User: The target is a bacterial helix-hairpin-helix domain-containing protein, or possibly one domain of it: MNNTTDVNQASCDDLLMLPGITLAQAKRIMSYIEKHNGFQTKEEFLDYLPSIGVLPQYYVKIEPLVHVIPLPPTWMKETSSSMPKSTRILDL

The starting design is a 63-residue minibinder: MSAAMKEQIALIKNFTPSEQKLLIRMYRKSPKAFGVNSEEDQKEFDAFVAETEAQIEAEEAAA

Here is the predicted structure of the unmutated complex.
């Protein structure tokens, strides 16, 4: 019965199915999710839509189609594994 | 005064009270998305929002 899309788990195709969402907007949403470890609330997602150019008439159509479940903190992933420093002097 | 702002006002009037509440909340967070780019436009849109919220509250109290 709950056929809404979790924004944080959505694929690009899932986002494209939302009314008024272009490919460029879907990619910006996915980039934001990666950069900020997802949206924390449904309101945060909706408040992001104006910044990427989604028109207000679509806010009311998108709102019932989505939900937000916060992602686990990044410390639960091995993101702090040692990595080589970038070599800024490689191009001498 | 801006054509985009007038279109948004007309659009909002066509939505249900629940939808109007959502749009008002988002307007307050992002006025530029609703075509509000000057202090004069903001004063006019804020007046429309205040009237709309009062009407919504009156309708909810009557229900």
């Amino acid at each position: 019965m709950n056929n809404t899309t979790d924004v944080n788990q959505a694929s690009c195709d899932d986002l494209l199915m939302l009314p008024g969402i272009t490919l460029a907007q879907a990619k910006r949403i996915m980039s934001y999710i990666e950069k900020h470890n997802g949206f924390q609330t449904k309101e945060e997602f909706l408040d992001y839509l104006p910044s990427i150019g989604v028109l207000p008439q679509y806010y009311v159509k998108i709102e019932p189609l989505v939900h937000v479940i916060p992602l686990p903190p990044t410390w639960m992933k091995e993101t702090s594994s040692s990595m080589p420093k970038s070599t800024r002097i490689l191009d001498l | 005064m801006s054509a985009a702002m007038k279109e948004q006002i007309a659009l909002i009037k066509n939505f249900t009270p629940s939808e109007q509440k959502l749009l008002i909340r988002m307007y307050r967070k992002s006025p530029k998305a609703f075509g509000v780019n000057s202090e004069e436009d903001q004063k006019e849109f804020d007046a429309f929002v205040a009237e709309t919220e009062a009407q919504i509250e009156a309708e909810e109290a009557a229900a």

How does it sit on the target?

Reply: Mainly through its second helix and nearby loops. Binder F15, E19, L22 and L23 gather around target V60, while L23 and F34 cover target P56 and Y59. Binder M26 lies against target L46, P50 and Y59, and R25 forms a salt bridge with target D47. All structures and binding changes here are computed, with no measurement to confirm them.

User: Binder E19 touches target V60, L22 meets V60 and E63, and M26 meets L46, P50 and Y59. Would E19D+L22I+M26A likely compromise the binder's hold?

Reply: Yes, severely, by prediction. The variant has no reliable pose. Alanine lacks methionine's reach and may leave a hydrophobic patch uncovered, though the other mutations could contribute.

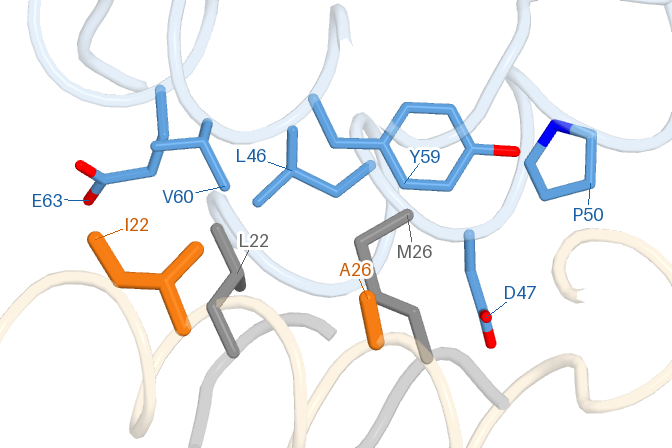
M26A and L22I, with old side chains gray, new ones orange, and target residues including L46, P50, Y59 and V60 blue. Each close-up shows one of several predicted models, with close polar atoms joined by dashes; only those that persist from model to model count as bonds in the text.

User: Binder F15 rests on target V60, R25 on E43 and D47, and F34 on P56 and Y59. Up, down, or flat: how does F15M+R25F+F34Q affect binding?

Reply: Far down in the prediction, with no dependable placement. Losing the original aromatic packing along with a salt bridge probably removes too much support.

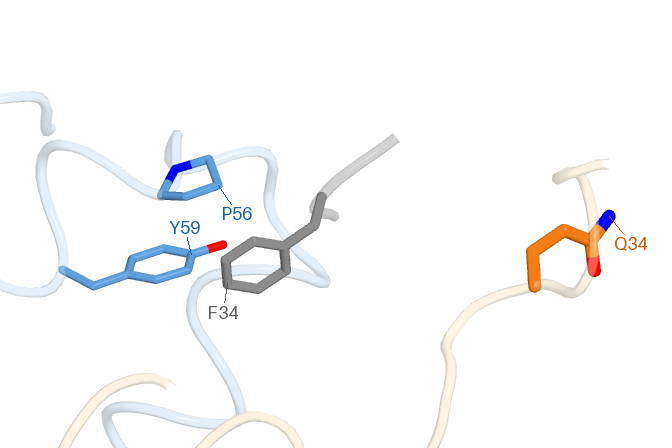
F34Q, laid onto the earlier design's pose, beside target P56 and Y59.

User: Binder R25 and K29 both reach target D47, and A33 touches P50. Estimate whether R25K+K29R+A33P improves, impairs, or maintains binding.

Reply: It is expected to impair binding, and its contacts are uncertain. The charges are conserved, so side-chain shape or proline's constraint on the loop may be responsible.

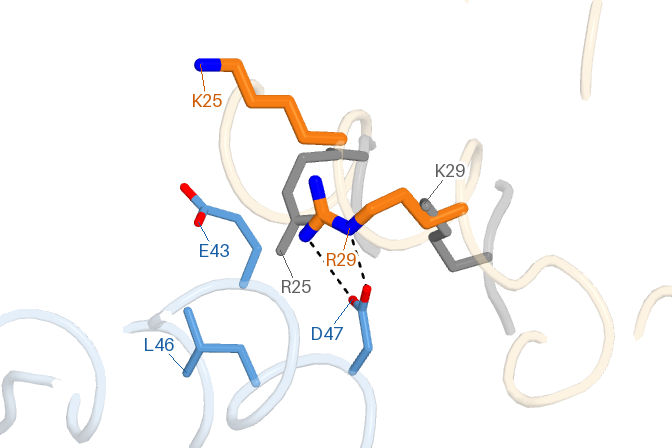
K29R and R25K near target E43, L46 and D47.

User: Binder K6 and E7 make no lasting contact, while L11 lies against target Q57. Does K6R+E7M+L11N hold on more tightly?

Reply: Seemingly not; its predicted grip stays similar. N11 only grazes target Q57, suggesting that leucine's packing there is dispensable. The starting design remains the current lead.

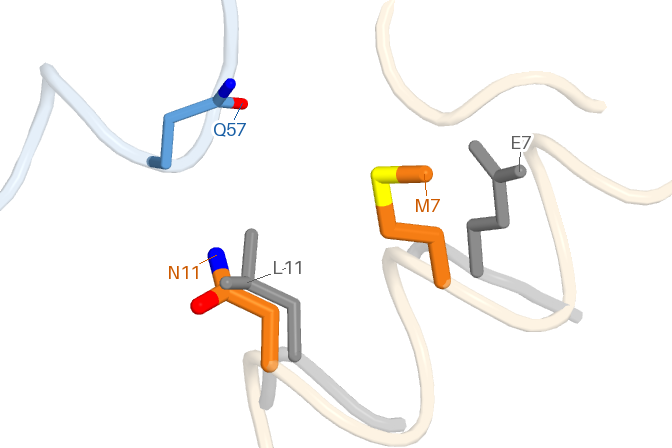
L11N and E7M with target Q57.

User: Binder Q8 touches target P56, E19 meets V60, and R25 pairs with D47. What happens to binding with Q8M+E19W+R25H?

Reply: Predicted binding gets much weaker, and no convincing pose emerges. Tryptophan may crowd the area around target V60, while mostly neutral histidine is a poor substitute in a salt bridge.

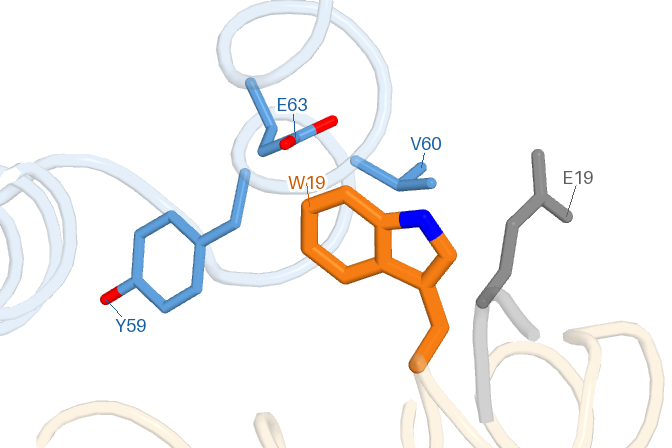
E19W beside target Y59, V60 and E63.

User: Binder A4 has no regular partner, L11 touches target Q57, and loop residue S30 touches P50. Would A4M+L11N+S30H likely compromise the hold?

Reply: Unlikely; the modelled hold tightens, and this becomes the current lead. H30 keeps the contact with target P50 and adds a hydrogen bond to D47. M4 brushes target L55 and P56, N11 grazes Q57, and binder Q8 gains a hydrogen bond to Q57. Histidine's ability to pack and bond at once plausibly helps, but no variant isolates it.

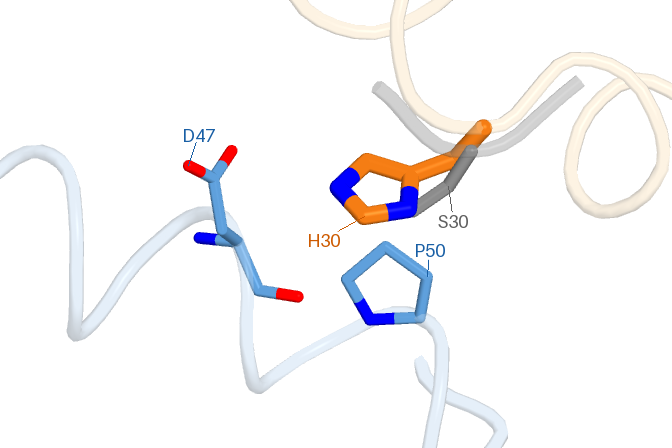
S30H beside target D47 and P50.

User: Binder L22 meets target V60 and E63, A33 skims P50, P56 and Y59, and F34 covers P56 and Y59. Is binding up, down, or flat with L22Y+A33G+F34Y?

Reply: Predicted to be sharply down. Y22 contacts target L46 and Y59 instead, G33 skims P56 and Y59, and Y34 keeps phenylalanine's partners. Binder M26 also reaches target D47. The larger Y22 may not fit leucine's place, and glycine may loosen the loop.

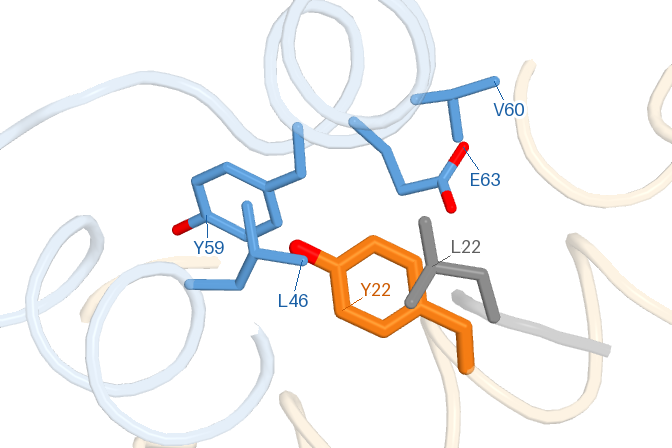
L22Y among target L46, Y59, V60 and E63.

User: In the current lead, F15 touches target Q57 and V60, K29 forms salt bridges with E43 and D47, and F34 covers P56 and Y59. Would you estimate that F15I+K29R+F34H improves, impairs, or maintains binding?

Reply: It likely impairs it, as computed. I15 only brushes target V60, R29 keeps D47 but loses E43, and H34 keeps P56 but loses Y59. Both packing and charge pairing appear to suffer.

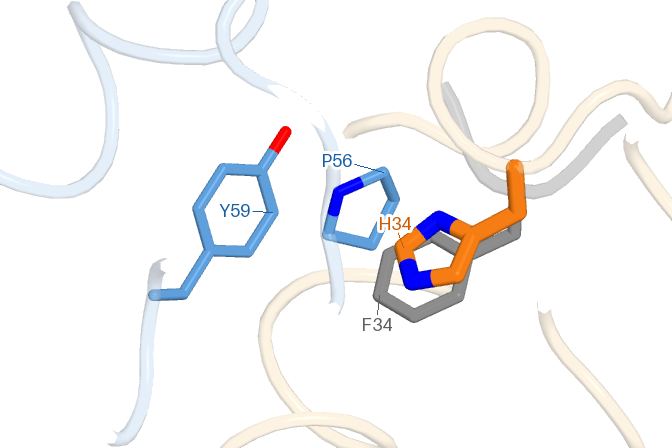
F34H beside target P56 and Y59.

User: Binder E19 rests on target V60, A33 skims P50, P56 and Y59, and F34 covers the latter two. Does E19Q+A33D+F34H grip more tightly?

Reply: Seemingly not; the modelled grip loosens. Q19 keeps target V60, D33 meets P50, and H34 touches P50 and P56 while hydrogen-bonding to Y59. Binder L22 and M26 gain contacts, but Q8 loses its bond to target Q57. Placing polar groups against a hydrophobic patch may cost more than the new contacts return.

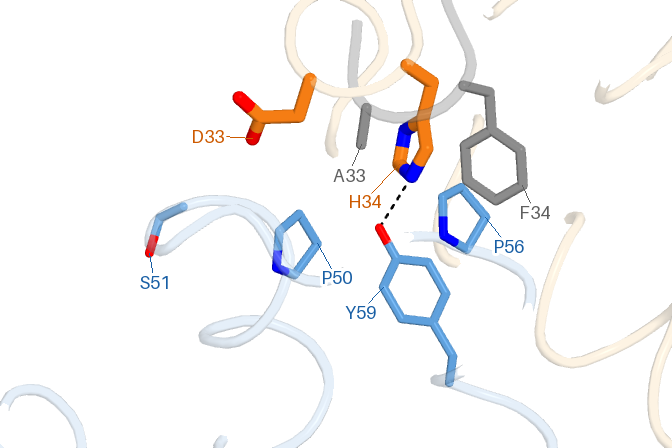
F34H and A33D near target P50, S51, P56 and Y59.

User: Binder Q8 touches target P56 and bonds to Q57, while A33 and F34 sit by P56 and Y59. What happens if we go with Q8I+A33F+F34Q?

Reply: Binding is predicted to weaken greatly, leaving no trustworthy pose. Isoleucine cannot make glutamine's hydrogen bond, and a ring at binder position 33 apparently fails to compensate for the losses.

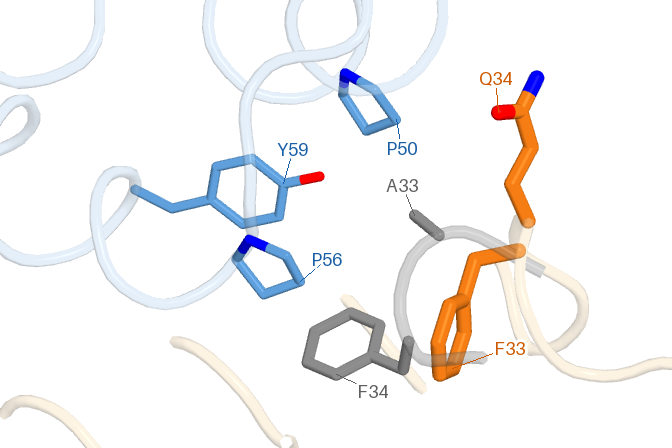
F34Q and A33F, laid onto the earlier design's pose, with target P50, P56 and Y59.

User: Binder Q8 bonds to target Q57, E19 touches V60, and A33 skims P50, P56 and Y59. Would Q8E+E19D+A33Q likely compromise the hold?

Reply: Yes, a large loss is predicted, and the placement is unresolved. Added negative charge, a shorter reach toward target V60 or a crowded loop could each contribute.

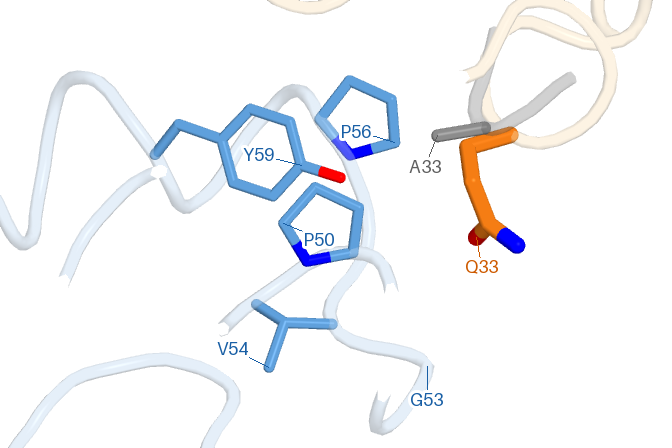
A33Q near target P50, G53, V54, P56 and Y59.

User: Binder N11 grazes target Q57, M26 meets L46, P50 and Y59, and F34 covers P56 and Y59. Up, down, or flat for N11L+M26W+F34V?

Reply: Steeply down, as modelled, without a reliable arrangement. N11L restores the starting residue, so the likelier problems are excess bulk at binder position 26 and too little at 34.

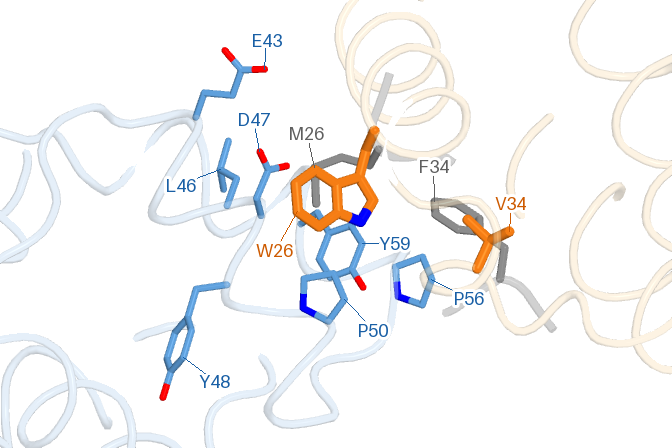
M26W and F34V, laid onto the earlier design's pose, with target residues including L46, P50, P56 and Y59.

User: Binder L23 touches target P56, Y59 and V60, sharing Y59 with binder M26 and F34. Estimate whether L23M+M26L+F34I improves, impairs, or maintains binding.

Reply: It is expected to impair binding badly, and no clear pose emerges. All three side chains stay hydrophobic, which suggests that shape matters around target Y59 as well as greasiness.

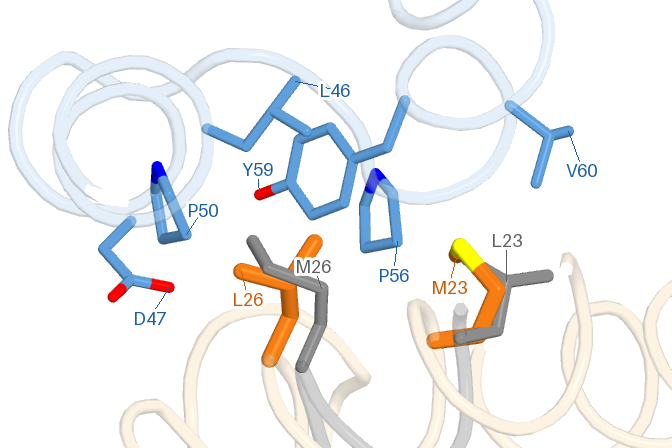
M26L and L23M with target residues including L46, P50, P56, Y59 and V60.

User: Binder F15 meets target Q57 and V60, L23 meets P56, Y59 and V60, and H30 bonds to D47 and touches P50. Does F15Q+L23V+H30L hold on more tightly?

Reply: Seemingly not; its computed grip is far looser. Q15 loses steady contact, V23 just brushes target V60, and L30 lies on P50 and S51 without the D47 bond. Binder R25 and K29 gain interactions with target D47, apparently too little to offset the lost packing and hydrogen bond.

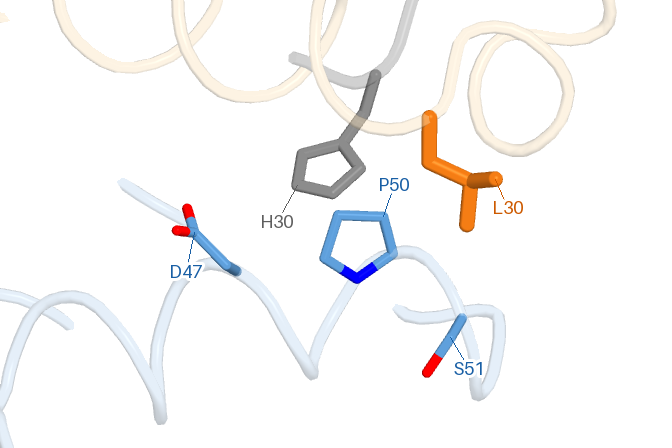
H30L beside target D47, P50 and S51.

User: Binder K6 and Q42, in the first and third helices, have no steady target partners, while L23 meets target P56, Y59 and V60. What happens to binding with K6R+L23S+Q42K?

Reply: It improves greatly in the prediction, making this the current lead. The contacts don't explain why: S23 only grazes target V60, and R6 and K42 make no lasting contact. A smaller residue might let its neighbours settle, or added positive charge might suit the acidic target surface, but neither effect is isolated.

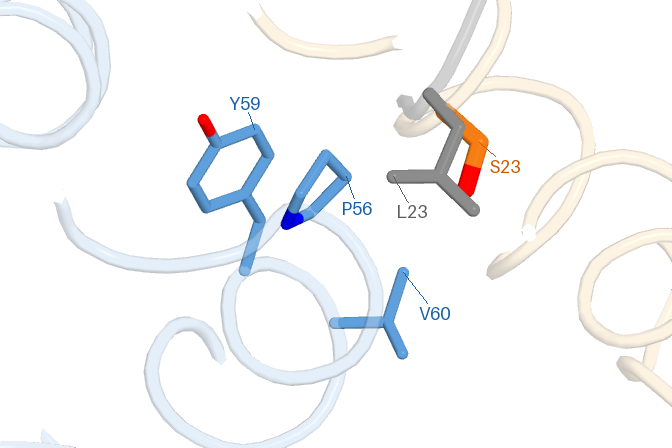
L23S beside target P56, Y59 and V60.

User: Binder Q8 touches target P56 and bonds to Q57, R25 now lacks a steady partner, and F34 covers P56 and Y59. Is Q8Y+R25H+F34L up, down, or flat?

Reply: Far down, by prediction. Y8 and L34 both touch target P56, and H25 brushes D47. The missing bond to target Q57 and lost packing against Y59 are plausible causes.

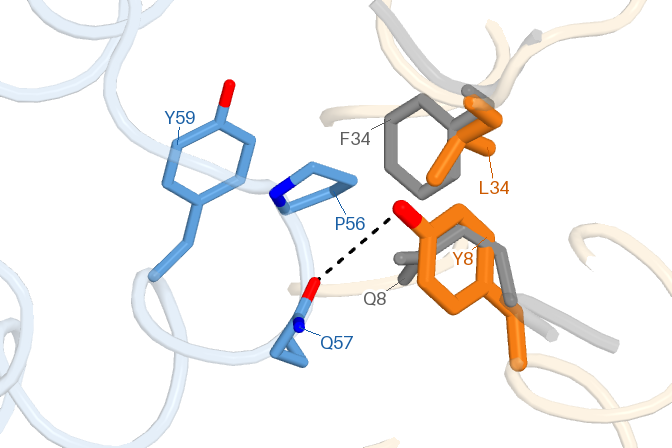
Q8Y and F34L with target P56, Q57 and Y59.

User: Binder F15 meets target Q57 and V60, L22 meets V60 and E63, and R25 has no regular contact. Does F15I+L22P+R25K likely improve, impair, or maintain binding?

Reply: It is predicted to impair it heavily, with no credible pose. Proline probably disrupts the second helix, and isoleucine may cover less of the target than F15 does.

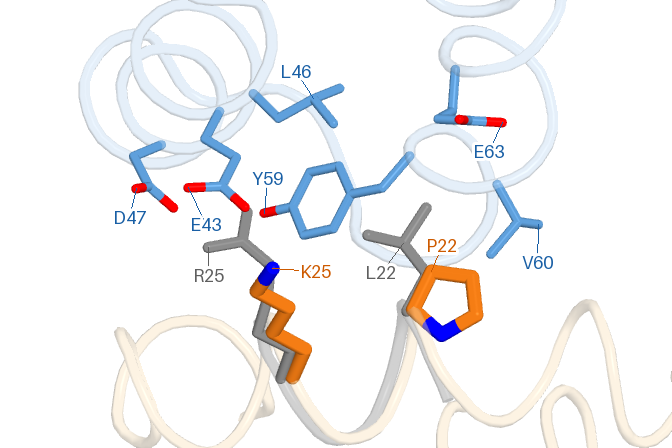
L22P and R25K, laid onto the earlier design's pose, near target residues including D47, V60 and E63.

User: Which design comes out best overall?

Reply: The one carrying A4M+L11N+S30H and K6R+L23S+Q42K, which has a confidently modelled interface and is predicted to bind far better than the start: MSAMMREQIANIKNFTPSEQKLSIRMYRKHPKAFGVNSEEDKKEFDAFVAETEAQIEAEEAAA

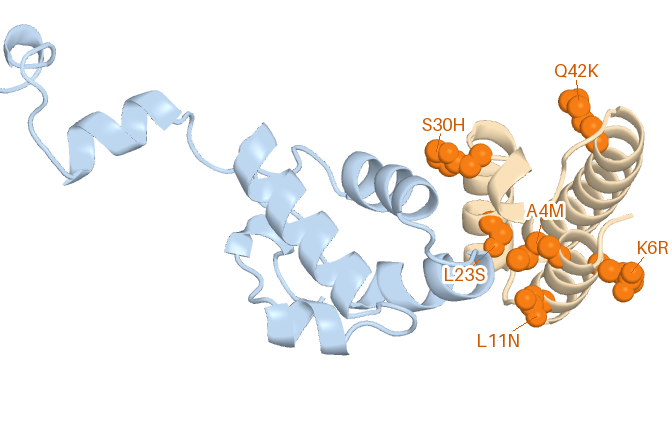
The final complex, with the target pale blue, the binder pale orange, and side chains that differ from the start as orange spheres.

User: What does this target want from a binder?

Reply: The predictions favor well-fitted hydrophobic side chains over target L46, P50, P56, Y59 and V60. On the binder, that means phenylalanine at 15 and 34, leucine at 22 and flexible methionine at 26, with E19 also resting against target V60.

Around that core, they favor polar partners: binder Q8 hydrogen-bonding to target Q57, and K29 and H30 engaging target D47 through a salt bridge and a hydrogen bond. The best design also has small residues at 23 and 33, so not every position near the patch needs to be large and greasy.

They disfavor replacing binder F34, even with another ring, reshaping M26, giving up those hydrogen bonds, or putting proline in the second helix. Since every variant combines mutations, these preferences at individual positions remain inferences.